# Nanobody mutations at the interface with a Sphingopyxis DUF1579 protein

The starting design was a 125-residue nanobody set against a DUF1579 domain-containing protein from Sphingopyxis. All structures and binding outcomes here were computed; none came from an assay.

Target: MGGGGLIAPATPAESPSLAAWHGSWSGAGEAFGKPATATLEIAPGEGGATSLAYRLSIDGTPPVHYSAEADYGLDTKGRVSGKWTDSYGRTRPVSGGIEGPVWWTHWGSADVEIGRSTYALDTDGTLTVSDSVLQADGGWRVFAVLHYRRNKG

Starting design: QVQLVESGGGSVQAGGSLRLSCAASGRTFIIGSMAWFRQAPGKERENVAVISRFSGRTYYAESVKGRFTISRDNAKNTVYLQMNSLKPEDTAVYYCAAIVGISGGSRRPSDYNYWGQGTQVTVSS

Here is the predicted structure of the unmutated complex.
Amino acid sequence: MGGGGLIAPATPAESPSLAAWHGSWSGAGEAFGKPATATLEIAPGEGGATSLAYRLSIDGTPPVHYSAEADYGLDTKGRVSGKWTDSYGRTRPVSGGIEGPVWWTHWGSADVEIGRSTYALDTDGTLTVSDSVLQADGGWRVFAVLHYRRNKG
Amino acid sequence: QVQLVESGGGSVQAGGSLRLSCAASGRTFIIGSMAWFRQAPGKERENVAVISRFSGRTYYAESVKGRFTISRDNAKNTVYLQMNSLKPEDTAVYYCAAIVGISGGSRRPSDYNYWGQGTQVTVSS
């Protein structure tokens, strides 16, 4: 049971990885047309998985709070699969992939609603997370965008 | 902090039409989808139709496709169910429900956060 292939290569790039997204992140932006803040905790999980904890606060009186936890697996071709469980007790499968600095996920189903989230790393150390739904006319509508920086501990 | 109020129920002969309305009030900006469910005596509550507030996508149960149309008026925070070609099998209490938008839409009653009190629809032969 070895790393990529039968020869122990010097370079690490044989398997795609979510490690670049690991971190404790704090962010701000908009959700549902309101100012919002959030945290993301993205860390190694059991068995090579990646765990994610999300806390969102949407401005209001009182604020609206939402939280979720997810676990993601990744295959050798960069395909992502996992489960998303939220503070309303709802669990749904998530699938997606990685290409360069962008990790995306799809959620929902064709019989009601198809959603997409993108987790885009920028070279300046920010993470932008955008959440969208597929409109009936075929375009994507963004309903949340938050910009995060890693917490400095 | 969302209230849903249904209206438009009643009695009609088979082949007739009814239009149900569901007005949402309160913190409506968190609603992602609204749906109609129905429950006949002695049966489980079942999904009839769903509409996403954000995407406008719709879903219909097979038993109502082509006969029922769900639609929305976001300015009034109101969702409608146009029911045409009604059959006695459509007799039920019809409920409006709303789900928090981050979770997406659903056909399962247990996923819905807010419910109206229901309105009776009776279809006679």
């Amino acid at each position: 049971m070895g790393g990529g292939g039968l020869i122990a290569p010097a370079t690490p790039a044989e398997s795609p990885s979510l490690a670049a997204w690991h971190g404790s992140w704090s962010g701000a932006g908009e959700a549902f047309g309101k100012p919002a803040t959030a945290t993301l905790e993205i860390a190694p999980g059991e068995g090579g998985a990646t765990s994610l904890a999300y806390r969102l606060s949407i401005d209001g009186t009182p604020p609206v709070h939402y939280s979720a936890e997810a676990d993601y697996g990744l295959d050798t071709k960069g395909r992502v699969s996992g489960k998303w469980t939220d503070s309303y007790g709802r669990t749904r499968p998530v699938s997606g992939g990685i290409e360069g600095p962008v990790w995306w996920t799809h959620w929902g189903s064709a019989d009601v609603e198809i959603g997409r989230s993108t987790y885009a790393l920028d070279t300046d150390g920010t993470l932008t997370v955008s959440d969208s739904v597929l409109q009936a006319d075929g375009g994507w509508r963004v309903f949340a965008v938050l910009h995060y920086r890693r917490n400095k501990g | 902090q969302v209230q849903l109020v249904e209206s438009g129920g009643g009695s009609v002969q088979a082949g007739g039409s009814l239009r149900l309305s569901c007005a949402a009030s309160g913190r409506t900006f968190i609603i992602g989808s609204m749906a109609w469910f129905r429950q006949a005596p002695g049966k489980e509550r079942e999904n009839v139709a769903v509409i996403s507030r954000f995407s406008g996508r719709t879903y219909y149960a097979e038993s109502v496709k082509g006969r029922f149309t769900i639609s929305r008026d976001n300015a009034k925070n109101t969702v409608y169910l146009q029911m045409n070609s009604l059959k006695p099998e459509d007799t039920a209490v019809y409920y409006c429900a709303a789900i928090v938008g981050i979770s997406g839409g659903s056909r399962r009653p247990s996923d819905y956060n807010y419910w109206g009190q229901g309105t009776q629809v009776t279809v006679s032969s």

Residues are numbered sequentially along each chain, without an antibody scheme. In CDR1, R27, F29 and I30 lay against target K34, T61, P62 and V64. In CDR2, F54 touched target F32 and R141, while neighboring residues met the target loop spanning A110 to E113. CDR3 reached target F32, Y88, R90, R92 and D111. Each variant was built on, and compared with, the best design so far, termed the template. All mutations were in the binder.

## The CDR3 base and CDR1

The model indicated that N113→D left the interface intact. The asparagine had rested on target Y88, whereas the aspartate formed a salt bridge with target R90. Binder R27 meanwhile lost its hydrogen bond to the backbone of target T61, possibly offsetting the new charge pair. The template was retained.

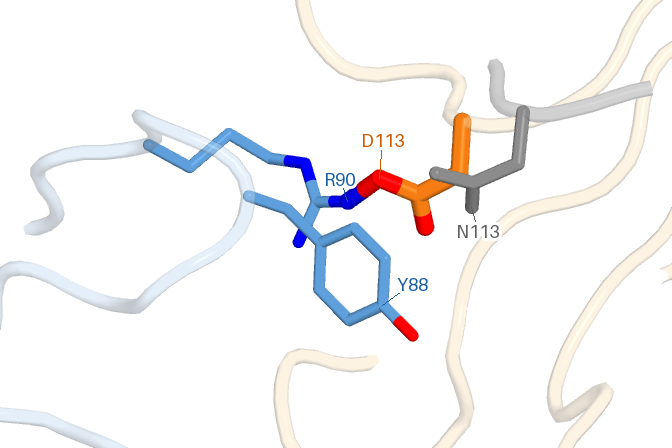
N113→D beside target Y88 and R90, with the old side chain in gray, the new one in orange and target residues in blue. Each close-up shows one of several predicted models, with close polar atoms joined by dashes; only those that persist from model to model count as bonds in the text.

The S33→N variant looked like a better binder in the prediction and became the template. Serine had grazed target E113, and asparagine grazed both V112 and E113, while binder I102 gained contact with target V133. The longer polar side chain may have suited the acidic loop, but such faint contacts explained little.

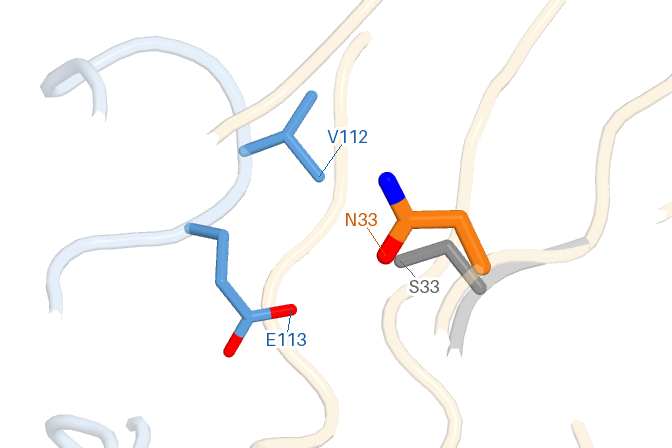
S33→N beside target V112 and E113.

With G32→L applied, binding was predicted to go down, and the mutation was dropped. Neither residue touched the target consistently. Binder I31, F54 and I102 gained hydrophobic contacts, but R27 and S55 lost hydrogen bonds to the backbone of target P62 and A136, suggesting an indirect effect on loop placement.

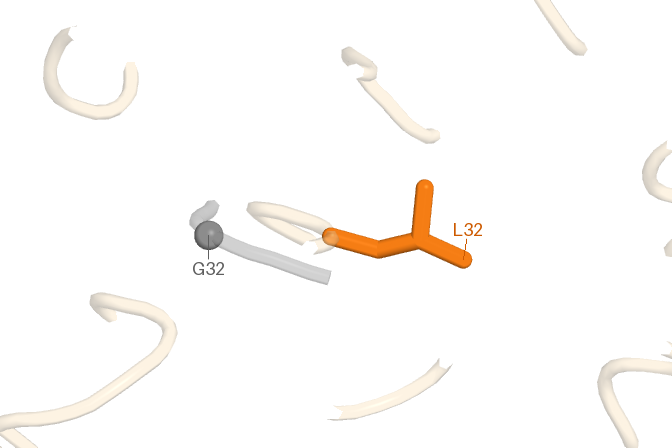
G32→L, with no target residue close enough to be drawn.

## The CDR2 tip and the middle of CDR3

F54→Y was expected to leave the nanobody less able to bind. Phenylalanine had contacted target F32, and tyrosine extended this to V133, R141 and F143. However, the backbone bonds from binder S55 to target A136 and from binder V100 to target R90 disappeared, although CDR3 formed others. The added hydroxyl may have fitted this largely hydrophobic patch poorly. The template kept phenylalanine.

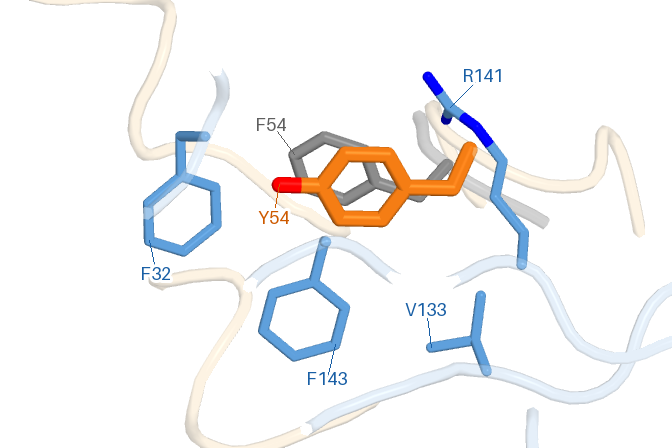
F54→Y among target F32, V133, R141 and F143.

Modelled binding after G105→M was worse than that of the template, so glycine stayed. It had lain just within reach of target S109, V112 and E113, whereas methionine settled against V112. That added contact did not account for the decline; CDR3 may have needed a small, flexible residue here.

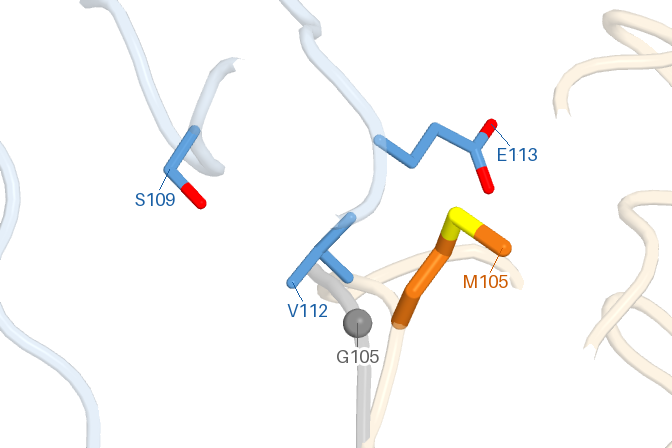
G105→M near target S109, V112 and E113.

The F29→A/I102→M/G104→Y variant showed far poorer predicted binding and was discarded. It could not be placed reliably on the target. In the template, binder F29 had contacted target K34 and I58, binder I102 had nestled among target F32, W107, E113, V133 and F143, and binder G104 had skirted target R92 and the W107–S109 stretch. Lost packing and crowding were both plausible, but no single mutation could be blamed.

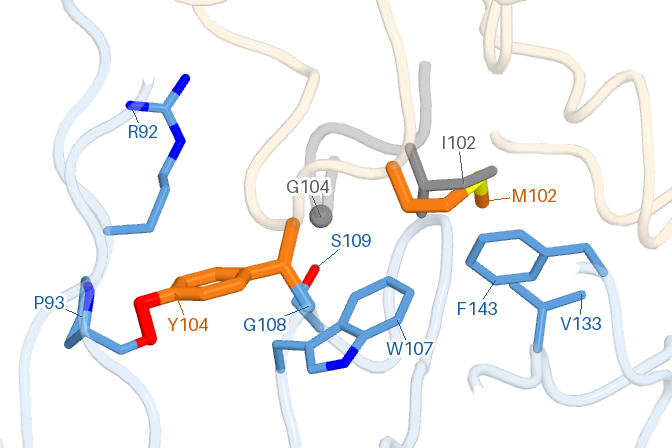
I102→M and G104→Y near target R92, W107, S109, V133 and F143.

According to the model, S103→K strengthened the interface, and it was carried forward. Serine had only brushed target R90 and R92. Lysine lay against target W84, V94 and W107, hydrogen-bonded to S117, and bonded to R92 through its backbone. It probably filled a site that serine could not reach, with its hydrocarbon stem along the nonpolar residues and its amine near a polar partner.

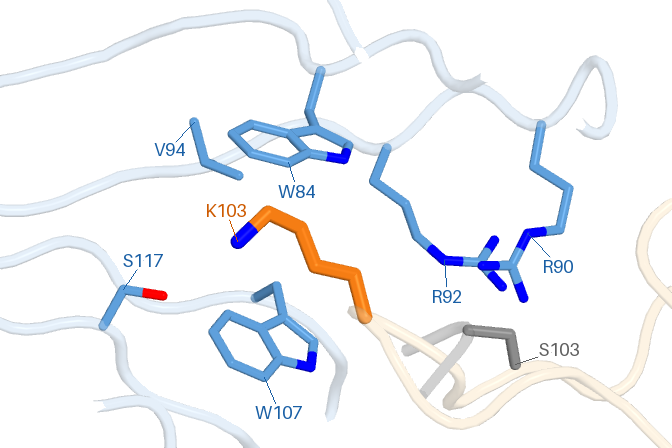
S103→K among target W84, R90, R92, V94, W107 and S117.

## Aromatic and basic side chains across the loops

The F29→Y variant appeared neither a better nor a worse binder in the model, and the template stood. Phenylalanine had touched target K34, I58 and V64, while tyrosine kept only K34. The position seemed to accept either aromatic ring.

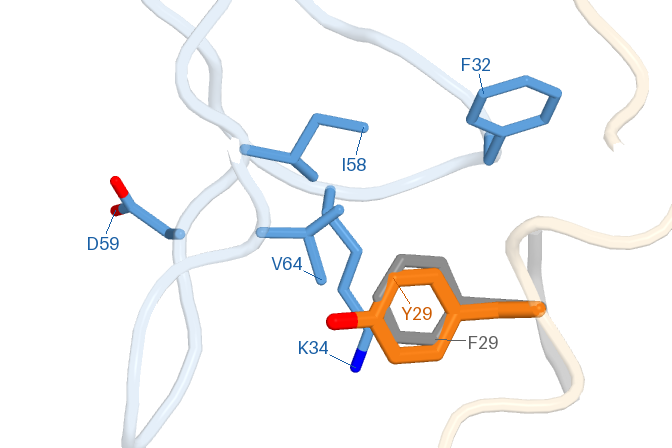
F29→Y near target F32, K34, I58, D59 and V64.

When K103→R was applied, predicted binding fell, so lysine remained. Arginine preserved the contacts with target W84, W107, R92 and S117, and added a hydrogen bond to Y119 and a salt bridge with D131, but it lost V94. Its broad guanidinium group may have been harder to accommodate than the lysine amine, despite the extra polar bonds.

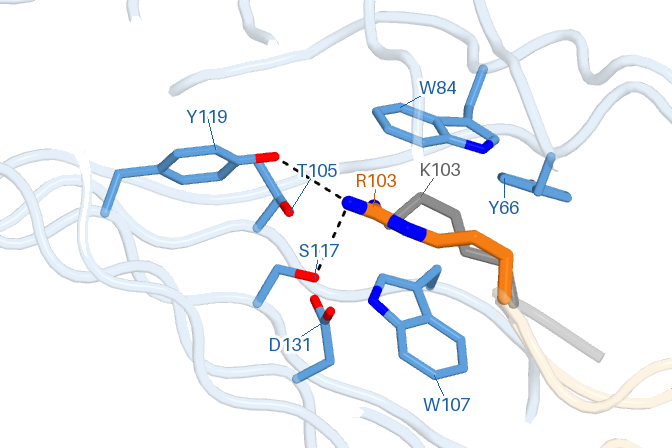
K103→R near target W84, W107, S117, Y119 and D131.

F54→I was predicted to leave the nanobody better able to bind and entered the template. Isoleucine exchanged the contact with target F32 for packing against V133, R141 and F143, and kept the backbone bond to R141. Binder S55 also gained a hydrogen bond to target E113. Because tyrosine had reached the same residues and fared worse, a compact, nonpolar shape probably mattered more than reach.

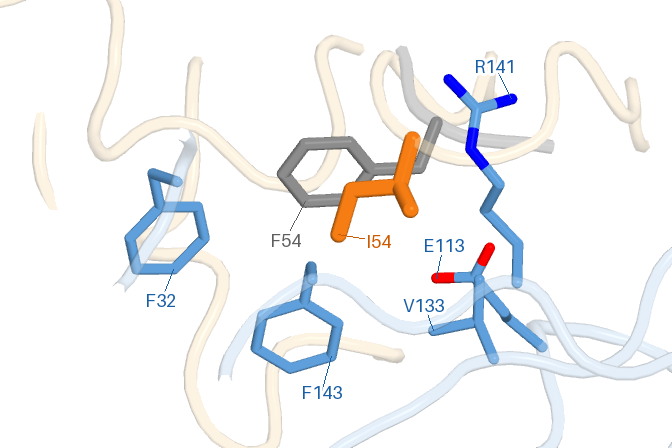
F54→I among target F32, E113, V133, R141 and F143.

## Polar contacts and loop glycines

Computed binding after R27→H/S52→K/N113→Y was far below that of the template, and the variant, which had no dependable docking position, was set aside. Previously, binder R27 had gripped target P62 and V64, binder S52 had hydrogen-bonded to target E113, and binder N113 had touched target Y88. Shortening the first side chain or enlarging the others could each have disrupted the fit.

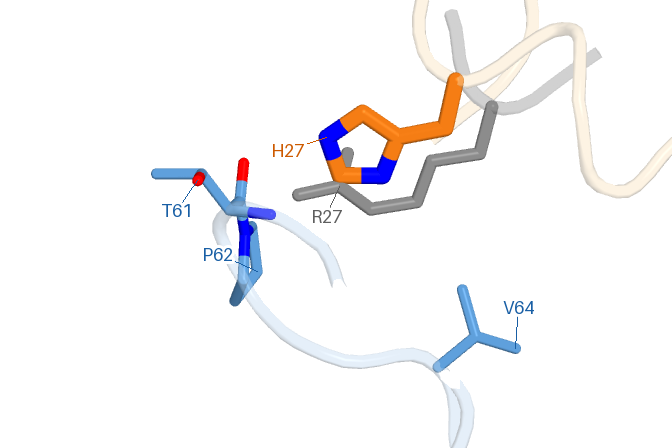
R27→H near target T61, P62 and V64, with the variant laid onto the earlier design's pose.

The S55→G variant showed much poorer modelled binding and was not kept. Serine had hydrogen-bonded to target E113 and rested on Q135; glycine offered only a backbone bond to A136. Losing the hydroxyl, perhaps together with a looser CDR2 turn, was the likely cost.

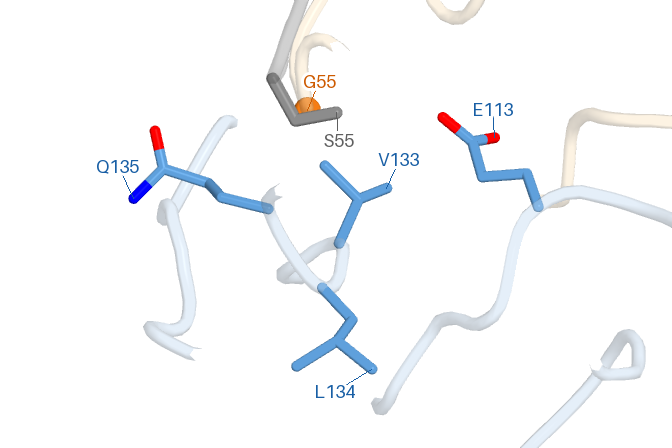
S55→G near target E113, V133, L134 and Q135.

The model indicated that G32→L, now on the updated template, weakened the interface, so glycine was retained. As before, neither residue held a stable target contact. The nanobody shifted: its I30 and I31 gained contacts, but its R27 lost the bond to target P62 and contact with V64, and its F29 left target K34. The added bulk apparently displaced CDR1.

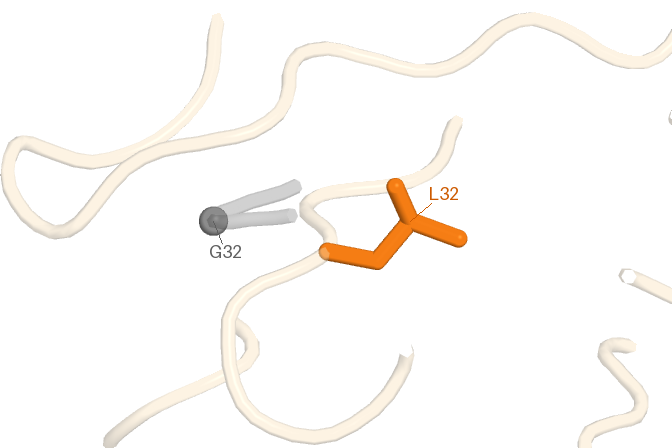
G32→L with the old binder laid onto the new pose and no target residue close enough to be drawn.

The G105→L/S106→P/N113→D variant looked like a far worse binder in the prediction and was rejected. Binder G105 had bonded to target R92 through its backbone, and S106 had grazed target R92 and V112. Their replacements only skimmed the target's D111–E113 loop, while the aspartate again traded target Y88 for a salt bridge with R90. Since N113→D alone had been neutral earlier, suspicion fell on the bulkier, stiffer CDR3 turn.

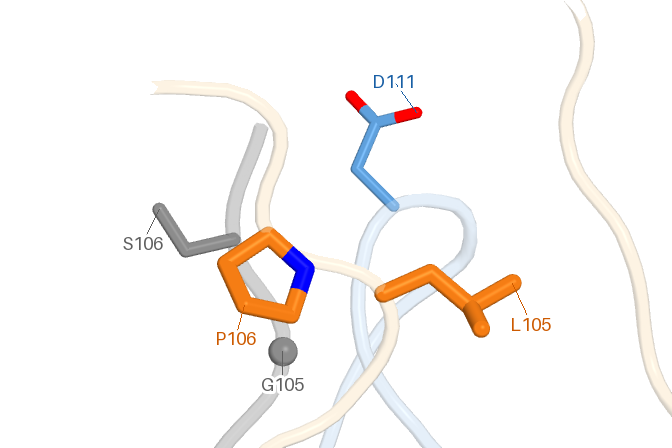
G105→L and S106→P near target D111, with the old binder laid onto the new pose.

With R27→L applied, binding was expected to drop sharply, and arginine stayed. It had hydrogen-bonded to the backbone of target P62 and lain against P62 and V64, whereas leucine made no lasting contact. Binder F29 also lost target K34, I58 and V64, suggesting that the long hydrogen-bond donor had anchored this part of CDR1.

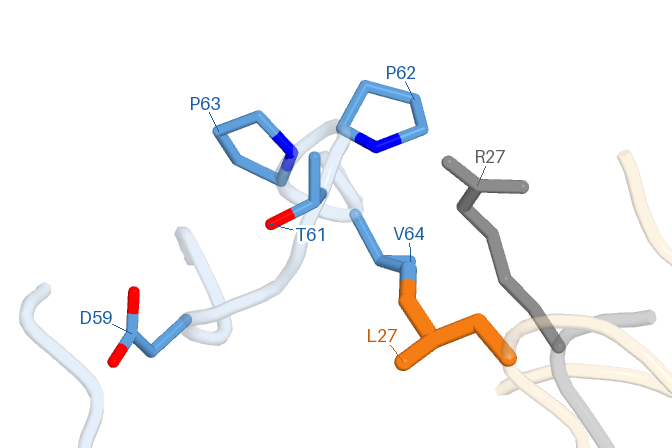
R27→L near target D59, T61, P62, P63 and V64.

F29→Y/G32→L/N113→D was predicted to leave the nanobody better able to bind and became the template. Tyrosine kept target K34 and V64 but lost I58. Leucine, where glycine had made no stable contact, now packed against target F32 and F143. Aspartate paired with target R90 while retaining Y88, and binder N33 gained a hydrogen bond to target E113. None of these mutations had helped alone, and G32→L had hurt on this same template, so the gain seemed to depend on their combination.

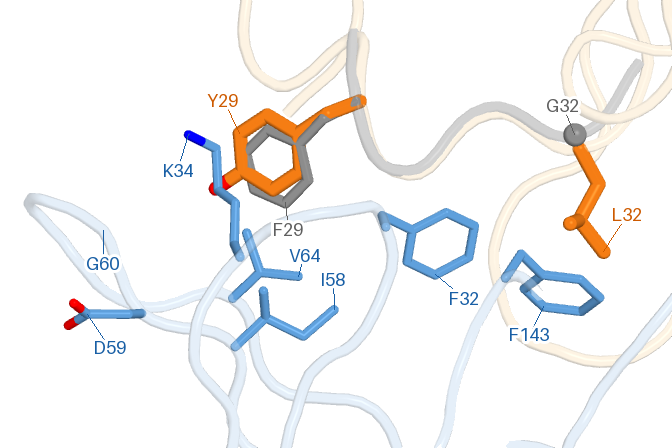
F29→Y and G32→L near target F32, K34, I58, V64 and F143.

## The resulting interface

The best design carried F29→Y/G32→L/S33→N/F54→I/S103→K/N113→D. It was predicted to bind far better than the starting design, with a confidently modelled interface.

Final design: QVQLVESGGGSVQAGGSLRLSCAASGRTYIILNMAWFRQAPGKERENVAVISRISGRTYYAESVKGRFTISRDNAKNTVYLQMNSLKPEDTAVYYCAAIVGIKGGSRRPSDYDYWGQGTQVTVSS

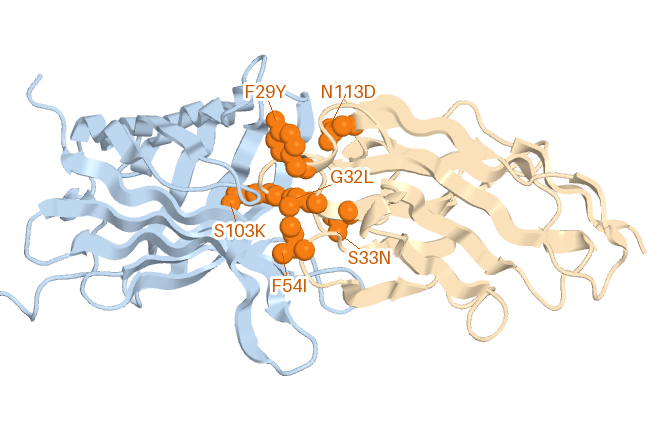
The whole final complex, with the target in pale blue, the binder in pale orange and side chains that differ from the start as orange spheres.

The predictions favored lysine at binder position 103, between target W84, V94 and W107, and compact isoleucine at 54, against target V133, R141 and F143. They favored arginine at 27 to hold the target backbone near P62, and small polar residues around target E113: asparagine at 33 and serine at 55, alongside the original S52. Either phenylalanine or tyrosine served at 29. Leucine at 32, facing target F32 and F143, was favored only together with tyrosine at 29 and aspartate at 113, which paired with target R90.

The predictions disfavored leucine at 27, tyrosine at 54, glycine at 55, arginine at 103, bulky residues at 105, and leucine at 32 on its own. Side chains that fitted their sites and preserved the polar anchors generally fared better than those that merely added contacts.